The target was bacterial translation initiation factor IF-1 1.

Target sequence: MAKEDAIEVDGVVQEALPNAMFRVELQNGHEVLAHISGKMRKFYIRILPGDRVKVELSPYDLKRGRITYRMK

Starting antibody Fv, numbered sequentially along each chain: VH: QITLKESGPTLVKPTQTLTLTCTFSGFSLDTEGMLLSWIRQPPGKALEWLASIRSDGKKFNNPSLKSRLTVTKDTSKNQVVLTMTNMDPVDTATYYCARSGIESLAYGVFAVWGQGTLVTVSS VL: DIQMTQSPSSLSTSVGDRVTITCRASQGINNFLAWYQQKPGKAPKLLIYAASNLQSGVASRFSGSGSGTDFTFTISSLQPEDVATYFCQQYLTLPFTFGQGTKLEIK

A model of the two together, with the target as the first chain:
Amino acid sequence: MAKEDAIEVDGVVQEALPNAMFRVELQNGHEVLAHISGKMRKFYIRILPGDRVKVELSPYDLKRGRITYRMK
Amino acid sequence: QITLKESGPTLVKPTQTLTLTCTFSGFSLDTEGMLLSWIRQPPGKALEWLASIRSDGKKFNNPSLKSRLTVTKDTSKNQVVLTMTNMDPVDTATYYCARSGIESLAYGVFAVWGQGTLVTVSS
Amino acid sequence: DIQMTQSPSSLSTSVGDRVTITCRASQGINNFLAWYQQKPGKAPKLLIYAASNLQSGVASRFSGSGSGTDFTFTISSLQPEDVATYFCQQYLTLPFTFGQGTKLEIK
């Protein structure tokens, strides 16, 4: 499957983990492990438990998402 | 290699409590972010999601049936149990357990189903 | 709750024909839509997830498209073994909800 099959979903951060990883609960009750995007890291965006985020999911990474945006 | 099997009574009387057990093999309920779910289908009608339990023990119930449903797990027995109180003839349906997991973009999609068990609610 | 509405409710067509079934969500669900096949007396079988991704082991004549609220499921050339009821499901948010199904028959 091509990269265009990746989708973006809303989630709520449950836990911050080492190495800028996070456990994020999706709207359907599933929980994914996610890392912050390089852009967010470059701009020192801090992610805390309870934050609402957008997570990019890819068919090529079965267990990990990528946090691309922190919502207000 | 992954299997799910529903077991329990096939006939219950109105007002009784239904207890169904889903016995599974080929995976661990401790896998992060996975849900095991109960879904029913009345004869000739759409599927209806009832309840789920996540690997960490968090439970999710369909709000329309919330007070009637309890879902529990027993990891040592590879079982998930559904309890549904105050059964009524309209609850007659085939009851399935199904797994949804973290495989690809299928978070929340039911790729593995049990064979189902028909539960008839009748006087 | 997000309602899923399928069209048509039933369809009768010939072997080799192209089959199109649609599913509409009452709210935007991005690409969080799955398609299932269900034969009498059996559990549903997942065919397509994320609107367009073919599940492993599923024949290539099955396909899906769409995003947001409007989704299409297609069988490019109907085979005798495709007689079944087909359902869509949204899985963006709880409660998970399913379409009422489309019963597909061969003339």

All structures and effects on binding described here are computed predictions, presumably reasonable guesses but not measurements.

## Heavy-chain L105Y

For heavy-chain L105Y, in CDR-H3, the predicted verdict was neutral. Leucine lay against target I7, L57, S58 and P59. Tyrosine kept those contacts and added a hydrogen bond to the backbone of target D5, while heavy-chain Y107 lost touch with target L26. The extra bond brought no evident benefit, and the starting design remained the template, the best design so far.

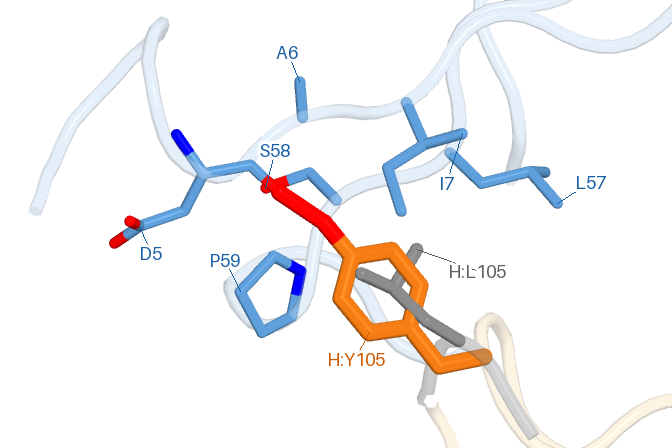
Heavy-chain L105Y, with the old side chain gray, the new one orange and target residues, including D5, I7 and L57, blue. Dashes in these pictures mark polar contacts in a single prediction; the text counts only contacts that most of the models share.

## Heavy-chain S104Y and light-chain T93V

With heavy-chain S104Y and light-chain T93V, predicted engagement with the target intensified. Serine had touched only target L62, whereas tyrosine also reached L57 and S58 and hydrogen-bonded to the S58 backbone. In CDR-L3, valine stayed against target Q27 but lacked threonine's hydrogen bond to its backbone.

The pose shifted: light-chain L92 gained a backbone bond with target N28, and heavy-chain L35 and S100 let go of target H30. Covering the target's leucines with a ring plausibly helped, although neither substitution was tested alone. Both entered the template.

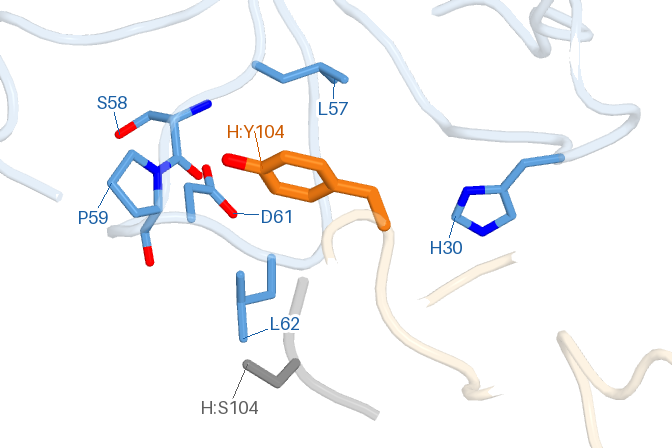
Heavy-chain S104Y near target L57, S58 and L62, with the old binder laid onto the new pose.

## Heavy-chain Y107F

For the heavy-chain Y107F variant, the computed strength of binding shrank. Tyrosine had rested on target G29 and H30 and bonded to N28 through its own backbone. Phenylalanine touched all three but lost that bond. Since the missing hydroxyl had not made the bond, the contacts did not readily explain the loss. Tyrosine stayed.

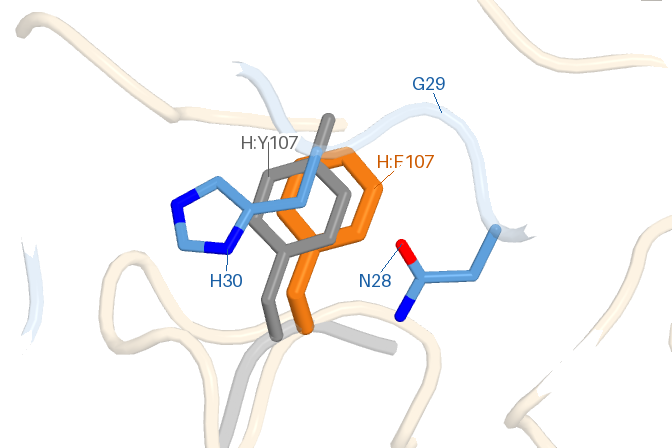
Heavy-chain Y107F beside target N28, G29 and H30.

## Heavy-chain F60R

Heavy-chain F60R left the antibody a far weaker binder in the prediction. This CDR-H2 phenylalanine had covered target G29. Arginine instead formed a salt bridge with target E25, and heavy-chain Y107 lost its backbone bond to target N28. A flat ring probably suited the exposed backbone at glycine, while E25, already paired with heavy-chain R54 and K58, may have had little use for another positive charge.

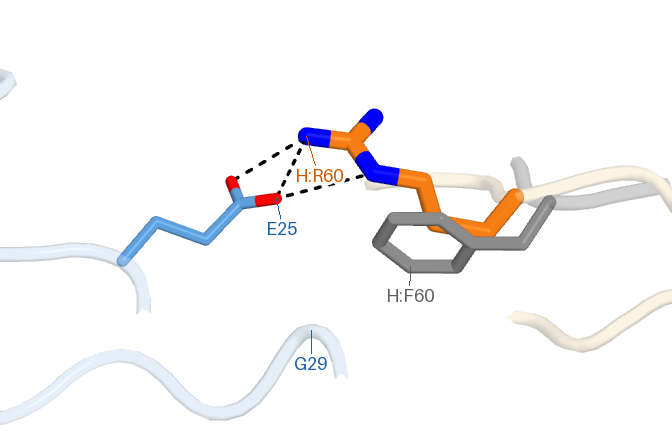
Heavy-chain F60R with target E25 and G29.

## Heavy-chain I102T and Y104G

The variant with heavy-chain I102T and Y104G, set against the template, was a weaker predicted binder. Position 102 only grazed the target before and after. Glycine at 104 gave up tyrosine's contacts with target L57 and S58 and scarcely reached L62, and heavy-chain E103 and Y107 also lost contacts. Removing the ring seemed the likelier cause, but the two effects could not be separated.

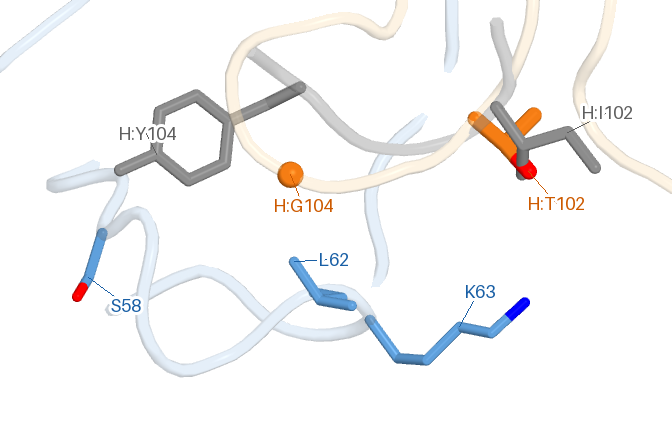
Heavy-chain I102T and Y104G near target S58, L62 and K63, with the old binder laid onto the new pose.

## Heavy-chain K58H

Heavy-chain K58H drew the verdict of a large predicted loss. The CDR-H2 lysine had formed a salt bridge with target E25, which histidine hardly reached. Histidine is shorter and mostly uncharged at neutral pH, so the position appeared to need lysine's reach, its charge or both.

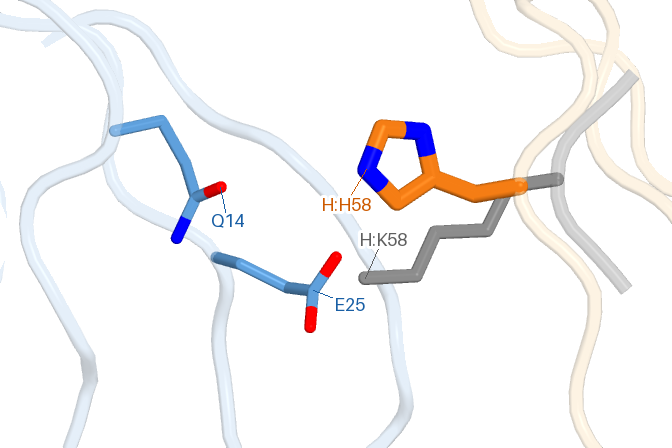
Heavy-chain K58H with target Q14 and E25.

## Light-chain F96L

The light-chain F96L variant's engagement with the target was predicted to fade. Phenylalanine in CDR-L3 had pressed against target N28, whereas leucine found no lasting contact. Hydrophobic character alone was apparently not enough, perhaps because only the larger ring could span the gap to this target loop.

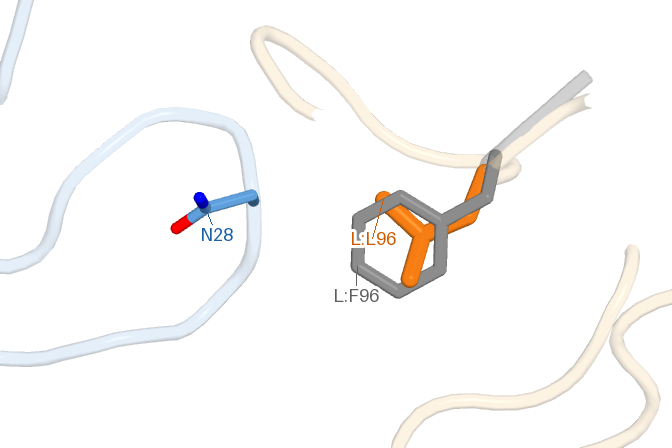
Light-chain F96L beside target N28.

## Light-chain N30Y

With light-chain N30Y, the modelled strength of binding fell. The CDR-L1 asparagine had touched target I7 and hydrogen-bonded to the E8 backbone. Tyrosine did both and also leaned on E8. These contacts did not account for the loss, a reminder that touching more of the target need not improve a design.

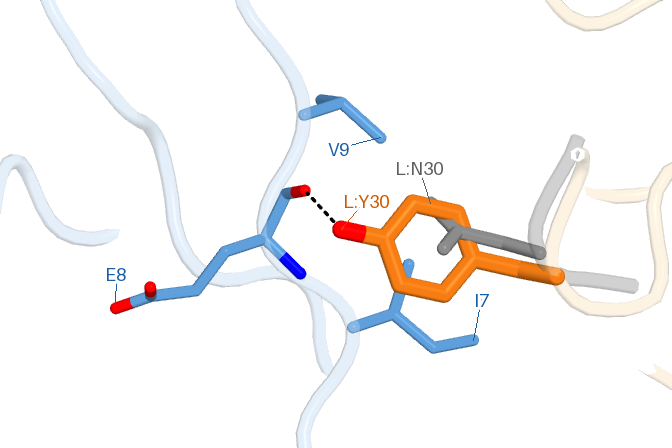
Light-chain N30Y along target I7, E8 and V9.

## Heavy-chain E103D

Heavy-chain E103D made the antibody a stronger predicted binder and joined the template. Both acids lay against target L62, so the differences appeared elsewhere in CDR-H3. Heavy-chain L105 gained contact with target L62, and heavy-chain Y107 exchanged its backbone bond to target N28 for a hydrogen bond to the G29 backbone. A side chain shorter by one carbon may have let the loop settle more comfortably.

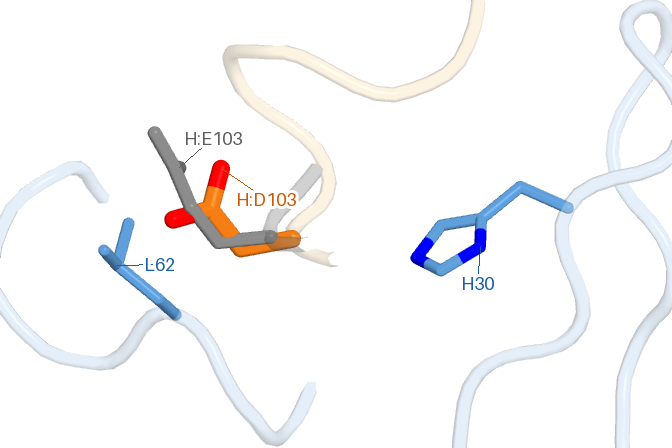
Heavy-chain E103D near target H30 and L62.

## Heavy-chain D103N

Set against the new template, the heavy-chain D103N variant was computed to be an equivalent binder. Asparagine touched target L62 just as aspartate had. The two are similar in size, which suggested that short length mattered more here than negative charge. The template kept aspartate.

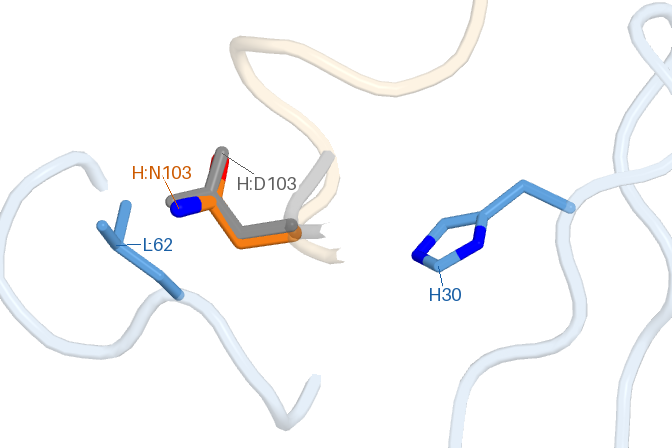
Heavy-chain D103N near target H30 and L62.

## Heavy-chain Y107N

For heavy-chain Y107N, the computed verdict was a large loss. Tyrosine had lain across target N28, G29 and H30. Asparagine hydrogen-bonded to N28 but rested only on H30. Heavy-chain L105 also left target L62, and light-chain L92 lost its backbone bond with target N28. New polar bonds seemingly could not replace a ring spread over the loop.

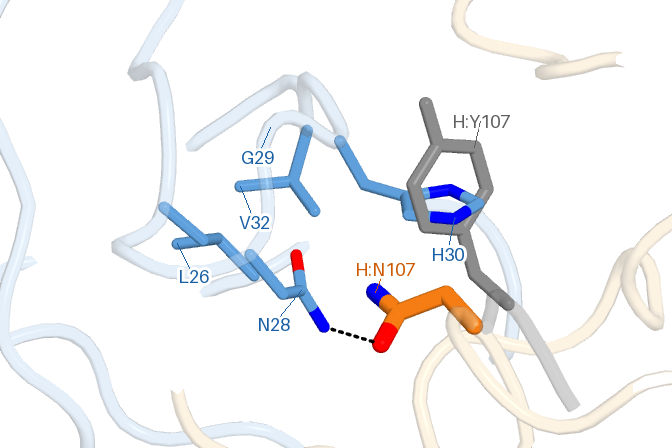
Heavy-chain Y107N among target L26, N28, G29, H30 and V32.

## Heavy-chain Y104M and light-chain F96R

With heavy-chain Y104M and light-chain F96R, predicted engagement faded sharply. The tyrosine had covered target L57, S58 and L62, and the phenylalanine had met target N28. The variant could not be placed reliably on the target, so its contacts were unknown. Losing both rings was a plausible cause, but neither substitution could be singled out.

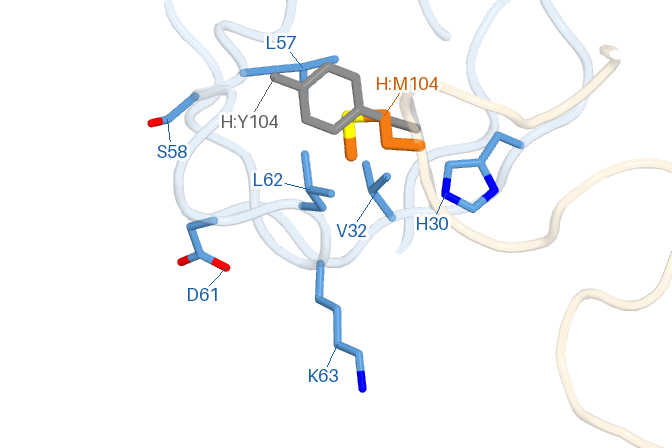
Heavy-chain Y104M with target residues including L57, S58 and L62.

## Heavy-chain Y104E

For the heavy-chain Y104E variant, the expected strength of binding shrank greatly. Glutamate lay against target H30, L62 and K63, abandoning tyrosine's contacts with L57 and S58 and its bond to the S58 backbone. A new salt bridge between heavy-chain E32 and target K63 did not compensate. A charged side chain was probably a poor cover for the target's leucines.

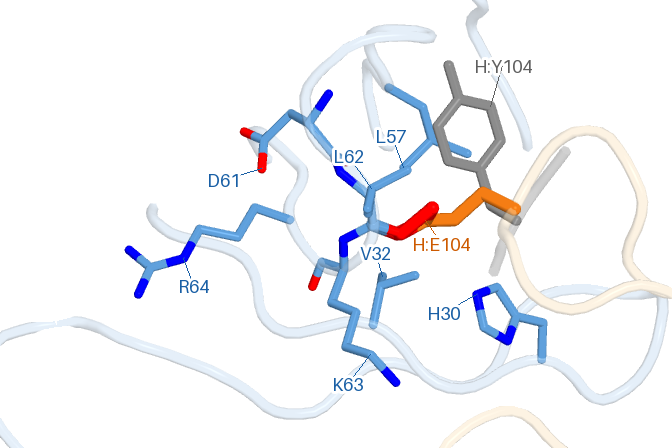
Heavy-chain Y104E near target H30, L57, L62 and K63.

## Heavy-chain Y107F on the D103 template

Heavy-chain Y107F this time left the antibody an equally good binder in the prediction. Phenylalanine stayed across target N28, G29 and H30, losing only the hydrogen bond to the G29 backbone. The hydroxyl thus looked dispensable here, although removing it had hurt the earlier template: a substitution's effect can depend on its neighbours. Tyrosine was retained.

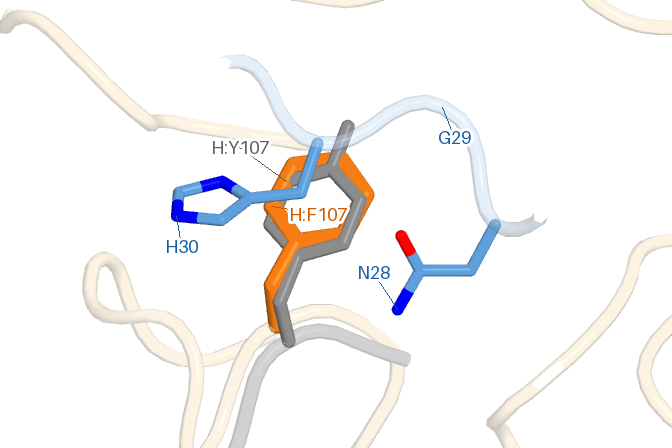
Heavy-chain Y107F beside target N28, G29 and H30.

## Heavy-chain L105V

The heavy-chain L105V variant was predicted to bind about as well as the template. Leucine by now rested only on target L62, and valine did the same, while heavy-chain Y107 regained its backbone bond to target N28. Together with the earlier tyrosine variant, this suggested a position tolerant of different sizes. Leucine stayed.

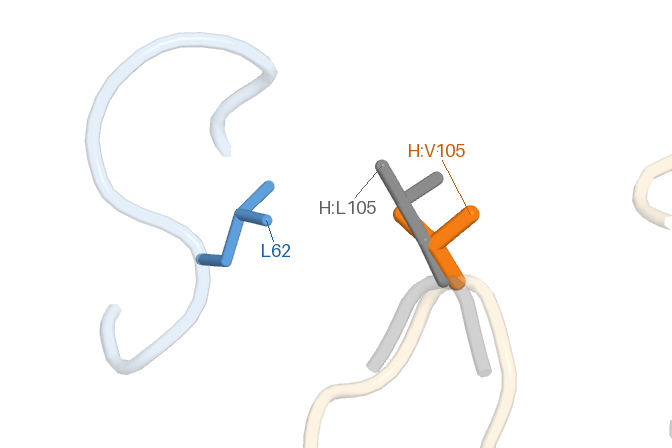
Heavy-chain L105V beside target L62.

## Heavy-chain Y104W

The verdict on heavy-chain Y104W was a predicted gain. Tryptophan kept the contacts with target L57, S58 and L62 and extended to I7. It hydrogen-bonded to the backbone of target D61 in place of S58, and its own backbone bonded to target H30 and the L62 backbone. The larger ring system probably covered the hydrophobic patch more fully while still offering a hydrogen-bond donor. This variant became the template.

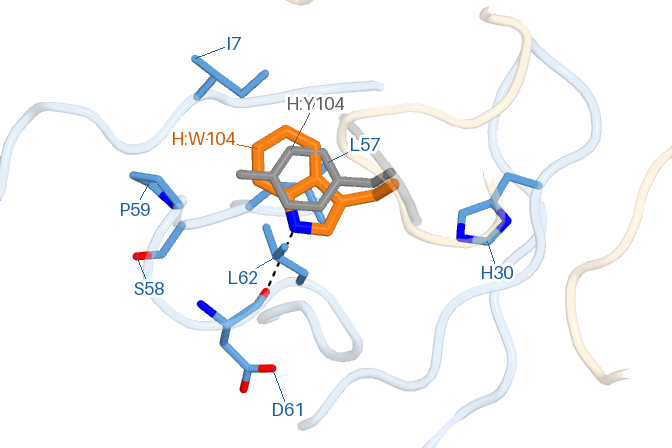
Heavy-chain Y104W among target I7, H30, L57, S58, D61 and L62.

## Heavy-chain W104M

The heavy-chain W104M variant's modelled engagement fell steeply. Methionine touched target H30, V32, L57, L62, K63 and R64, but lost I7, S58 and all of tryptophan's hydrogen bonds. Although hydrophobic and widely in contact, a flexible chain apparently could not stand in for a rigid ring with a polar anchor.

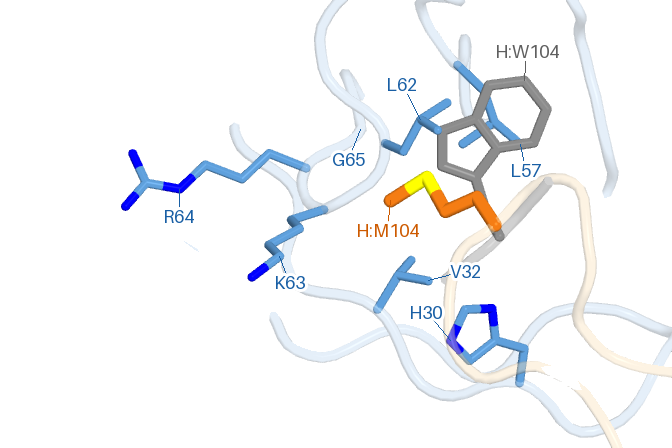
Heavy-chain W104M among target H30, V32, L57, L62, K63 and R64.

## Heavy-chain Y107Q

With heavy-chain Y107Q, the predicted strength of binding dropped greatly. Glutamine kept the backbone bond to target N28 and the contact with H30, and bonded to the backbone of E31 instead of G29. It no longer lay across N28 and G29, and heavy-chain W104 lost its bond to target H30. As with asparagine, the missing ring was the likely reason.

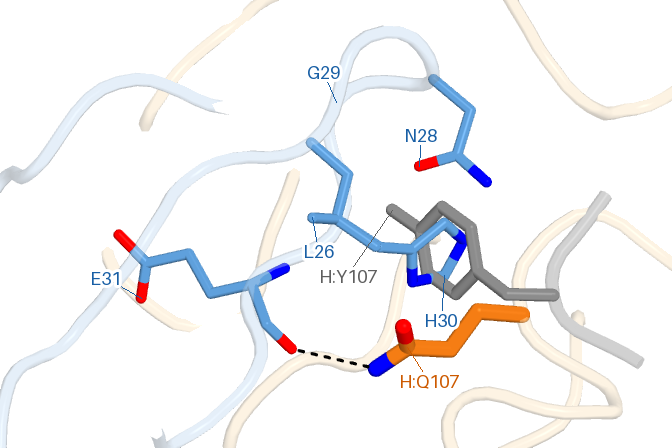
Heavy-chain Y107Q near target N28, G29, H30 and E31.

## What the target wanted

The best design was the heavy-chain Y104W variant, predicted to bind far better than the starting antibody. Relative to the start, it carried heavy-chain E103D and S104W and light-chain T93V.

Final sequence: VH: QITLKESGPTLVKPTQTLTLTCTFSGFSLDTEGMLLSWIRQPPGKALEWLASIRSDGKKFNNPSLKSRLTVTKDTSKNQVVLTMTNMDPVDTATYYCARSGIDWLAYGVFAVWGQGTLVTVSS VL: DIQMTQSPSSLSTSVGDRVTITCRASQGINNFLAWYQQKPGKAPKLLIYAASNLQSGVASRFSGSGSGTDFTFTISSLQPEDVATYFCQQYLVLPFTFGQGTKLEIK

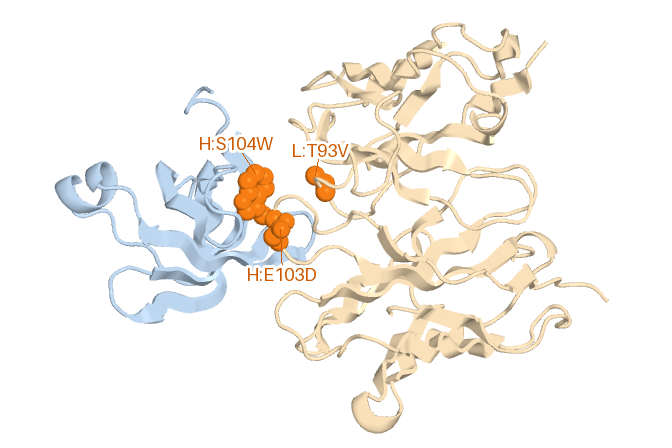
The final complex, with the target pale blue, the binder pale orange and the side chains that differ from the start as orange spheres.

The predictions favored aromatic side chains on two parts of the target. On the hydrophobic patch of I7, L57 and L62, heavy-chain 104 did best with a large ring able to donate a hydrogen bond, tryptophan ahead of tyrosine. Around the target loop from N28 to H30, they favored tyrosine at heavy-chain 107, matched by phenylalanine in one of two templates, and phenylalanine at heavy-chain 60 and light-chain 96.

They also favored lysine at heavy-chain 58 to pair with target E25, a short aspartate or asparagine at heavy-chain 103, and asparagine over tyrosine at light-chain 30. Heavy-chain 105 was permissive. The substitutions to avoid were those that broke the lysine's salt bridge or exchanged an interface ring for a small, flexible or charged side chain, even when the replacement offered a new hydrogen bond or salt bridge.